# Fitting a helical minibinder to a Cytophagales sorting domain

How can one binder cover oily side chains while also satisfying the acids beside them? That is the problem posed by this site on the secretion system C-terminal sorting domain-containing protein from a Cytophagales bacterium, where largely nonpolar strands meet loops that mix charged and hydrophobic residues. Every structure and outcome here is computed, and no binding has been measured.

Target sequence: MGPCGSNGSARGIHFEEFAEDLQFTLFPNPAHDLVSLEIANPTSAAYTLTIMGMDGRTIETVVVNASEGSARVQQSISLQALSPGLYFINVTSGKQTLSQMVVKE

Starting minibinder, which meets the target with two helices: DDEEEEERYERQEERYLRISRQKEEDLEIIAKYLKKLKRKIRRALRDGADEDEVEDLMQRAQRLFQVYLQFDRQRRRFYRRYRRFKRALRRLRQ

Folding the sequences together gives this model.
Amino acid sequence: MGPCGSNGSARGIHFEEFAEDLQFTLFPNPAHDLVSLEIANPTSAAYTLTIMGMDGRTIETVVVNASEGSARVQQSISLQALSPGLYFINVTSGKQTLSQMVVKE
Amino acid sequence: DDEEEEERYERQEERYLRISRQKEEDLEIIAKYLKKLKRKIRRALRDGADEDEVEDLMQRAQRLFQVYLQFDRQRRRFYRRYRRFKRALRRLRQ
């Protein structure tokens, strides 16, 4: 086993702006009655999910907990009670928020 | 070593570009819905809808426009990260 991460890594770009950002995927999209949310490589103990309609009103808020060391967080979101249209899912973790769009058919 | 670092940067470059392109597609769809809502407002004004109805429609349009701006900010952020990794890869390769 050679020396870890010494002079070679020092030549690269510093990591400050390239820290792992919050990422998640929604599938299927378009969706009918159910959409799955997946966070690969979770970096937080908890995530707040907000489902918002096109009118900007919050429909539902869900807190999803991640066990320390989990490889993946998965959460199902029911759209059954919602009319067809655009919906926005906002995921917040710490100071980061990322938004994704799902089309309900 | 430099090959492992290059592979890591290549994965991040590709990832950020893909995310930014997905946001572009989302923005196109949001813009279509904004156009539909704009037409609905114009129709309500022509048909003499009361002030409360028009105000509600305008608030919906403003909220959806804020969502559009949020998606565009995220698109630009991820695109800038893609560009930084692209430049880092160029430096690593020569």

Each mutant is made from the best design so far and compared with it. All replacements are in the binder.

## The strand face and its surroundings

What follows from R to K at position 15 with F to L at position 71? The arginine hydrogen-bonds to target Q23, while the phenylalanine lies against target F88, S99, Q100 and M101. The mutant is inferior by the score and cannot be placed reliably. Losing the broad ring may matter, but either replacement could be responsible.

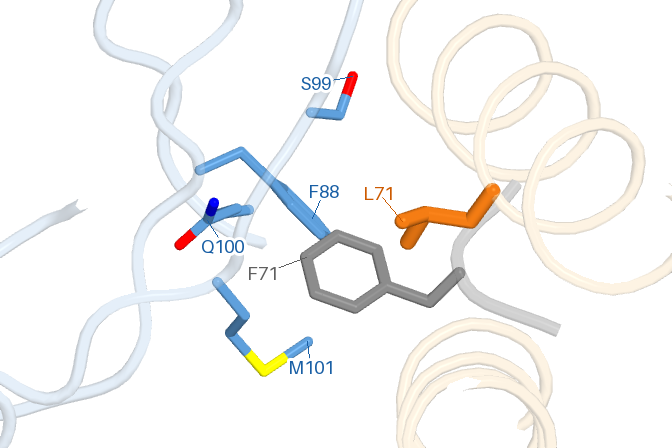
F to L at position 71 near target F88, S99, Q100 and M101, with the old side chain gray, the new one orange and target residues blue. Each close-up shows one of several predicted models, with close polar atoms joined by dashes; the description keeps to bonds found in a majority of the models.

Can I to D at position 29 work, where isoleucine touches target L86 and M101? The modelled interface deteriorates sharply, leaving the binding mode uncertain. Burying a carboxylate against nonpolar side chains probably costs it water without supplying a partner.

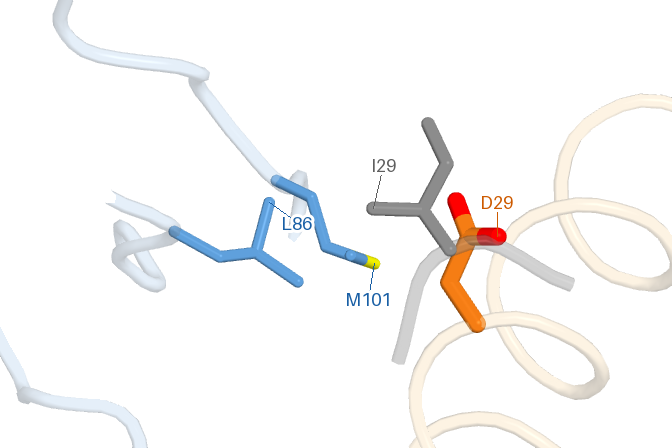
I to D at position 29, beside target L86 and M101.

Does E to H at position 5 matter, given that the glutamate has no lasting target contact? It is predicted to be tolerated, with little change, and is not kept. Histidine finds no steady partner either, although binder R84 loses its salt bridge to target E17.

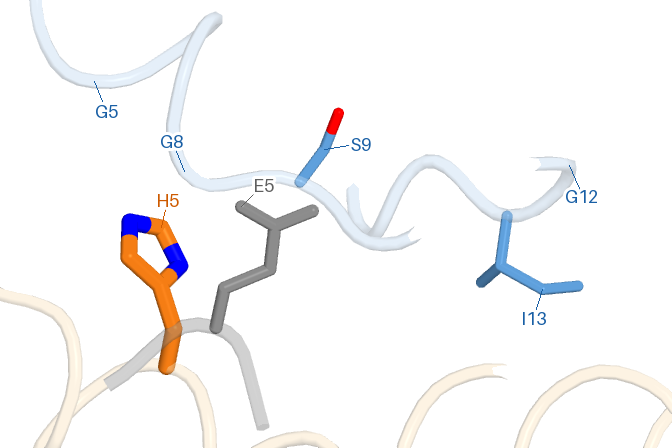
E to H at position 5, with target S9, G12 and I13.

How about Y to R at position 33, whose ring rests against target M54 and L86? This is predicted to be severely damaging, and no dependable arrangement emerges. A flexible, charged side chain seems a poor cover for this oily patch.

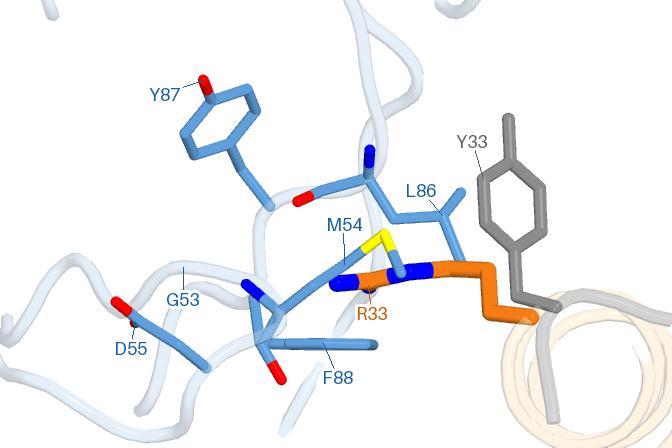
Y to R at position 33, overlaid on the earlier pose, near target M54, D55 and L86.

What comes of D to F at position 26 with R to Q at position 84? The aspartate touches target M101, and the arginine pairs with target E17. The score hardly moves, and neither replacement is retained. Phenylalanine reaches target Q100 as well as M101, while glutamine trades the salt bridge for contact with target F18, so gains and losses may cancel.

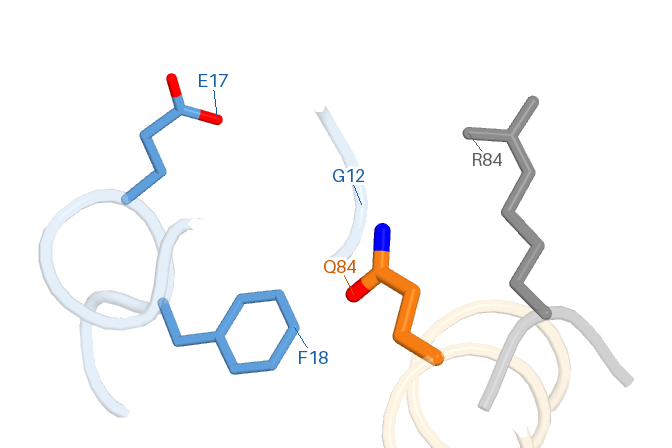
R to Q at position 84, near target G12, E17 and F18.

## The aromatic and acidic loop

What happens with I to L at position 19, which grazes target Q23, plus F to Y at position 85, which meets target F18? The modelled interface improves, and both enter the best design so far. Leucine still only grazes, but tyrosine spans target F15, E17 and F18 and hydrogen-bonds to E17. Binder R8 and Y9 also engage E17. The hydroxyl plausibly organizes this cluster, though its effect is not isolated.

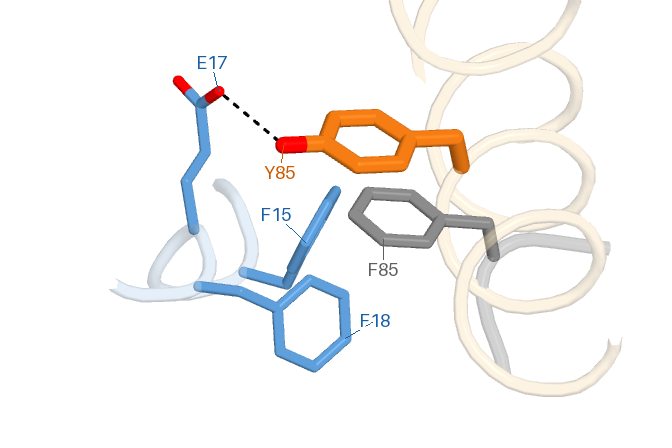
F to Y at position 85, beside target F15, E17 and F18.

How does R to K at position 15 fare alongside Y to H at position 85? The arginine now brushes target E20 and Q23, and the tyrosine holds the loop contacts just described. The pair is predicted to be damaging. Histidine keeps only target F18, and binder R8 and Y9 leave target E17, suggesting that the smaller ring reaches too little of the loop.

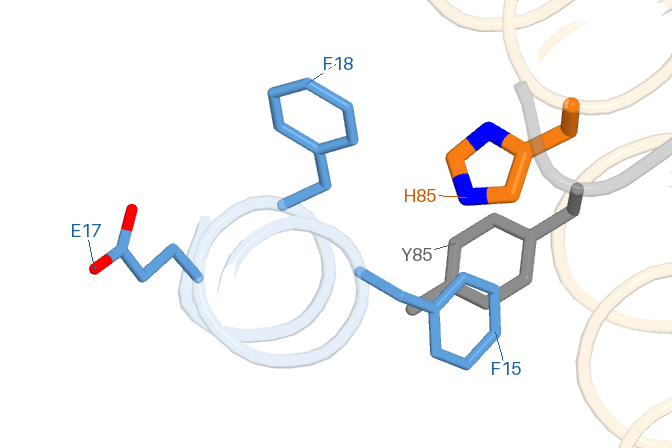
Y to H at position 85, with target F15, E17 and F18.

And Y to K at position 9, which touches target F15 and E17, combined with I to M at position 29, next to target M101? This mutant is far inferior by the score, with no trustworthy placement. Both helix 1 contacts change at once, so their roles cannot be separated.

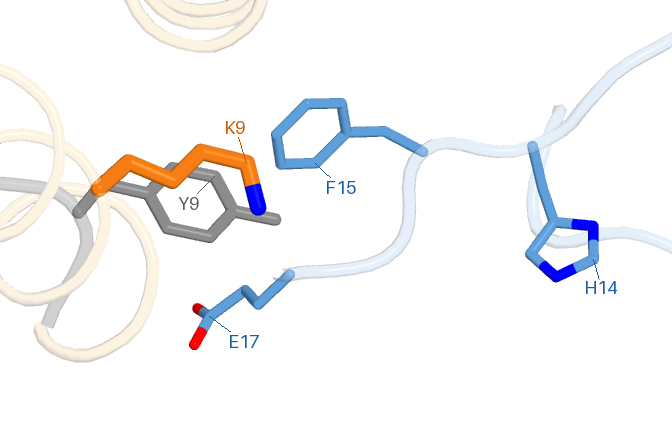
Y to K at position 9, near target H14, F15 and E17.

## Along both ends of the interface

What does D to S at position 26 do beside target M101? It is predicted to be advantageous and is carried forward. Serine touches the same methionine, so the contacts do not explain the gain. Shedding a charge may help, although the earlier mutant with phenylalanine here showed no net benefit.

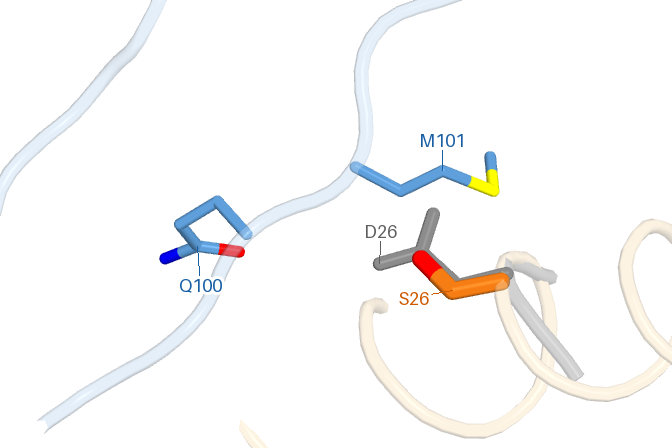
D to S at position 26, beside target Q100 and M101.

What about Y to G at position 16, lightly touching target D21, with L to I at position 92, which has no steady partner? The modelled interface deteriorates greatly. Glycine makes no lasting contact, isoleucine skims target I13, and binder Y85 loses its hydrogen bond to target E17. Glycine's flexibility may weaken helix 1.

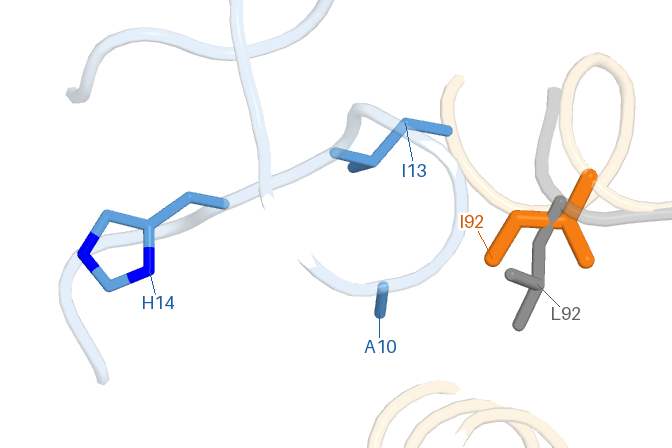
L to I at position 92, near target A10, I13 and H14.

Can Y to L at position 9 be combined with Y to N at position 33? The first ring meets target F15 and E17, the second target M54 and L86. The combination is predicted to be very damaging, and its pose is unresolved. Aromatic cover is probably missed at one or both ends.

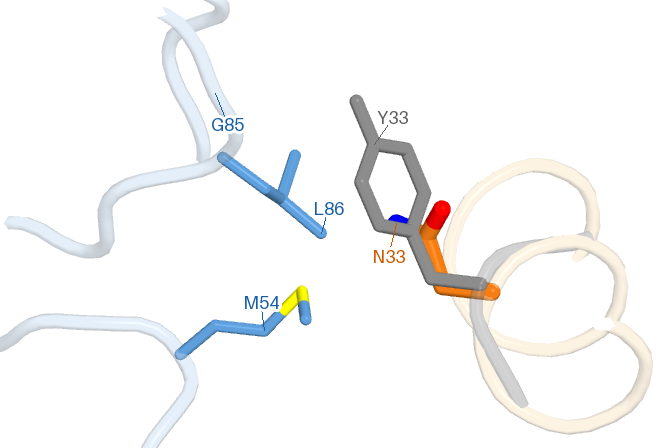
Y to N at position 33, overlaid on the earlier pose, with target M54, G85 and L86.

What if those same contacts face Y to S at position 9 and Y to Q at position 33? The result is much inferior by the score, again without a reliable pose. These polar side chains presumably cannot replace the rings' flat surfaces.

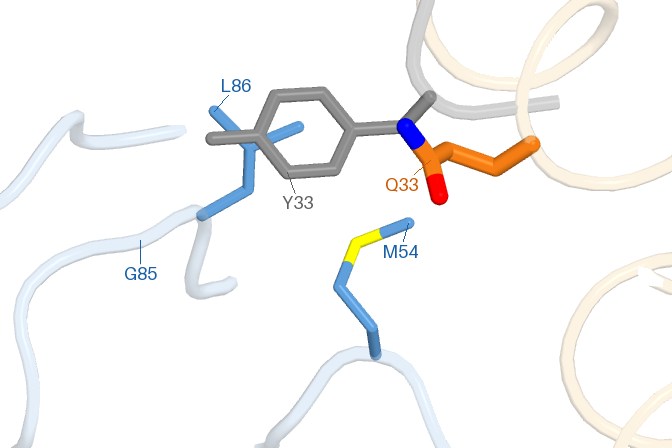
Y to Q at position 33, with target M54, G85 and L86.

What is the effect of I to L at both positions 29 and 30, which touch target M101 and F88 respectively? The modelled interface deteriorates markedly. The leucines retain those partners, but binder Q70 loses its hydrogen bond to target S99. Altered branching may disturb the fit, though the contacts scarcely explain so large a drop.

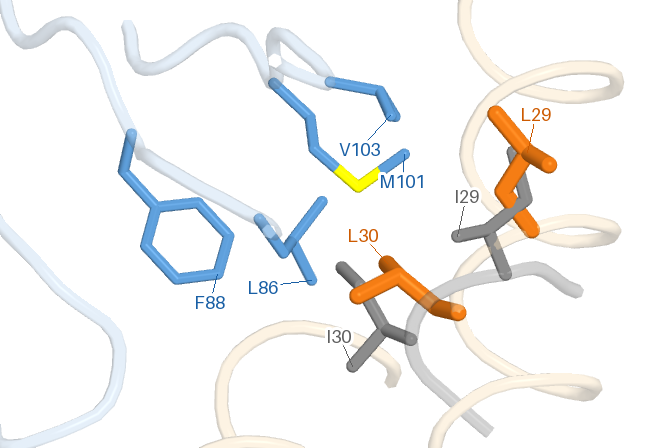
I to L at positions 29 and 30, among target L86, F88, M101 and V103.

## Around target D21 and Q23

How do R to Y at position 77 and F to I at position 78 perform? The arginine forms a salt bridge with target D21, and the phenylalanine brushes target D21, Q23 and L98. The mutant is inferior by the score. Tyrosine hydrogen-bonds to D21, while isoleucine grazes only L98. Lost charge pairing or shorter reach could be the cause.

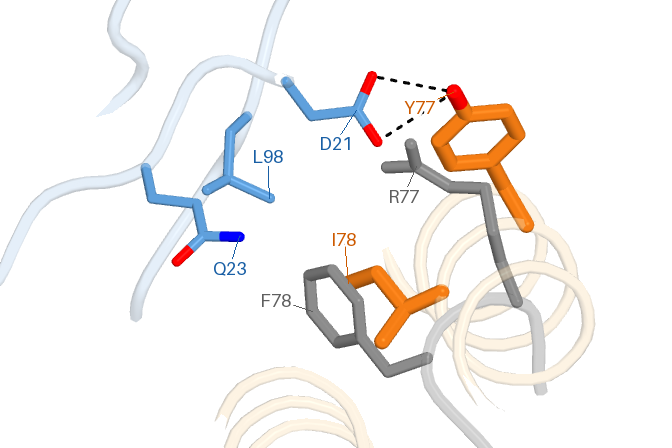
R to Y at position 77 and F to I at position 78, near target D21, Q23 and L98.

What does F to Y at position 78 alone make of those light contacts? The modelled interface improves, and the tyrosine is kept. It hydrogen-bonds to target Q23, while binder K23 gains a hydrogen bond to target Q100. The hydroxyl likely gives a loosely engaged ring a definite partner.

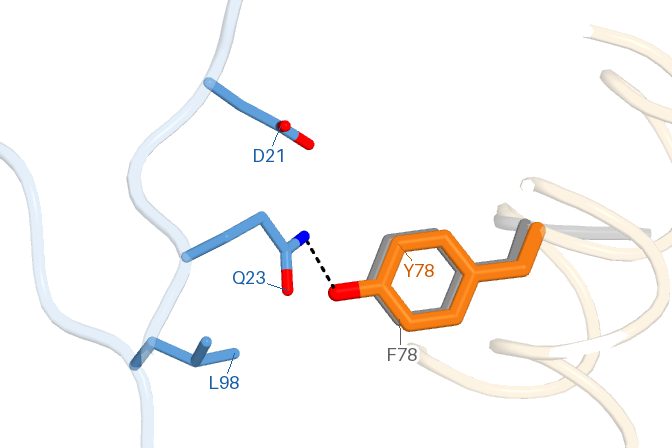
F to Y at position 78, with target D21, Q23 and L98.

What results from R to K at position 15, now paired with target D21, plus Y to F at position 85, hydrogen-bonded to target E17? They are predicted to be damaging. Lysine has no steady contact. Phenylalanine touches target I13, F15 and F18, but it and binder R8 and Y9 all lose target E17. This suggests a role for the hydroxyl, though the lost arginine may contribute.

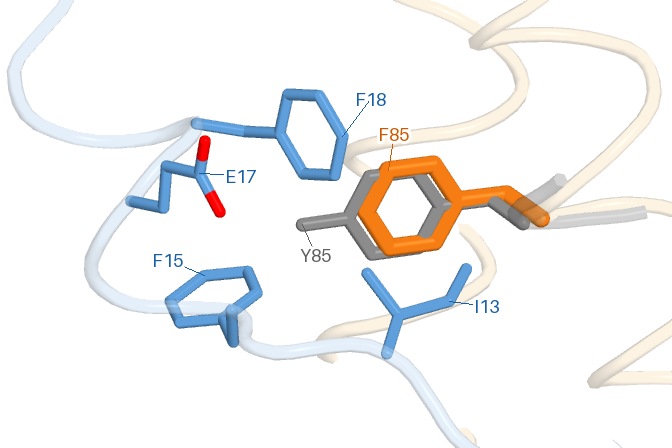
Y to F at position 85, among target I13, F15, E17 and F18.

## Around target M54

What does Y to L at position 33 do where the ring spans target M54 and L86? It is far inferior by the score. Leucine retains only M54, and the binder shifts, losing distant contacts with target E17. Hydrophobicity alone appears insufficient without the tyrosine's size and shape.

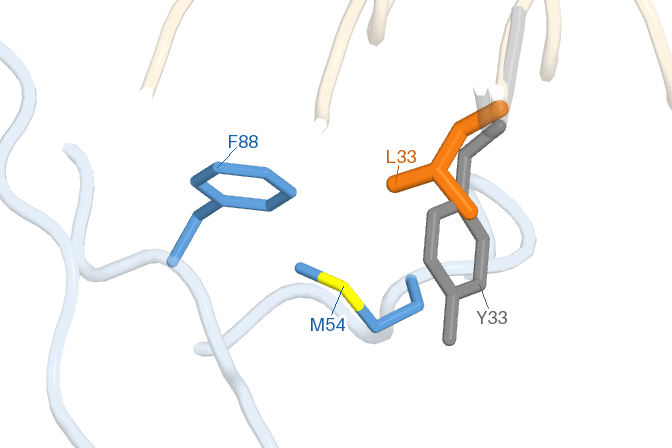
Y to L at position 33, with the old binder overlaid on the new pose, near target M54 and F88.

And R to N at position 63, hydrogen-bonded to the backbone of target D55, with R to D at position 91, which lacks a steady partner? This mutant is superior by the score, and both replacements stay. Asparagine hydrogen-bonds to the backbone of target M54 and nestles against M54, D55 and G56, while aspartate just reaches target G12. A short amide may suit this turn, but neither replacement is tested alone.

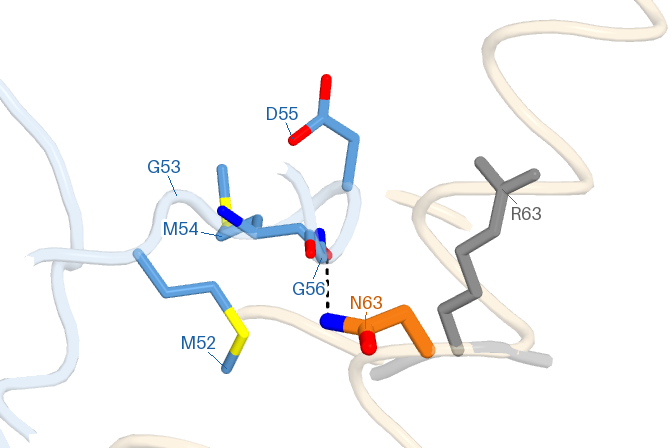
R to N at position 63, beside target M54, D55 and G56.

What follows from L to M at position 64, against target M54 and F88, with R to V at position 81, which touches target F18 and pairs with target D21? The modelled interface deteriorates. Methionine adds target M52 and G56, valine meets target E16 instead, and the binder shifts, pulling its R8 and Y9 off the loop. The extra packing apparently cannot offset these losses.

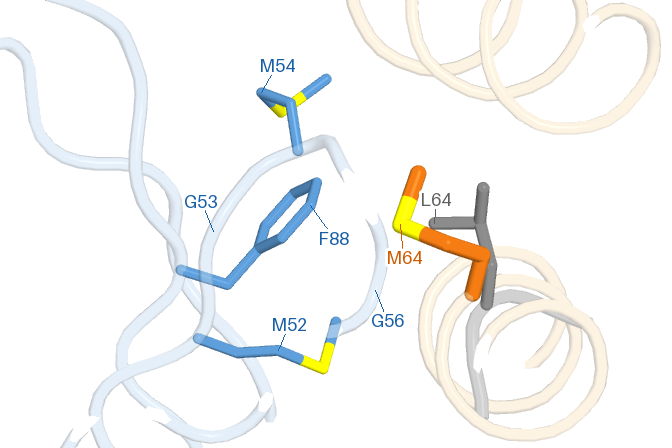
L to M at position 64, with the old binder overlaid on the new pose, near target M52, M54, G56 and F88.

## The design and its target

The best design overall carries L19, S26, N63, Y78, Y85 and D91. It is far superior to the start by the score, with a confidently predicted interface.

Its sequence: DDEEEEERYERQEERYLRLSRQKEESLEIIAKYLKKLKRKIRRALRDGADEDEVEDLMQRAQNLFQVYLQFDRQRRRYYRRYRRYKRALRDLRQ

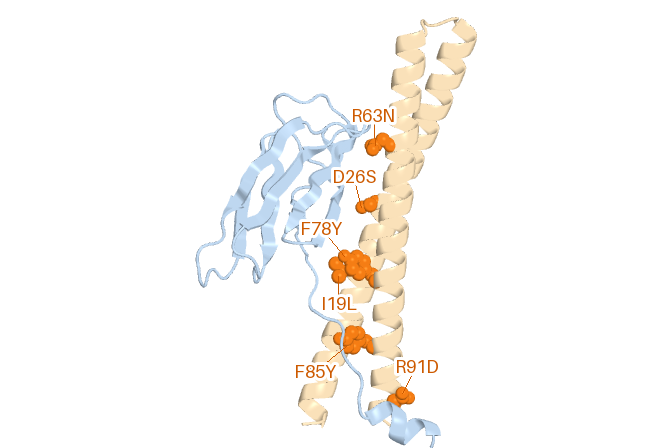
The final complex, with the target pale blue, the binder pale orange and side chains that differ from the start as orange spheres.

What does this target want from a binder? The predictions favor a nonpolar core of binder I29, I30, L64, V67 and F71 over target M54, F88 and M101, with tyrosine at position 33 covering target M54 and L86. Around it, they favor a small serine at 26, tyrosine at 78 for target Q23 and, less certainly, asparagine at 63 for the backbone of target M54. At the acidic loop, the preferred arrangement has binder Y9, Y85 and R8 around target E17, and binder R81 paired with target D21.

The predictions disfavor charge at positions 29 and 33 and smaller side chains in place of the interface tyrosines. Even swaps between similar hydrophobic residues call for caution, although many were tested only in pairs.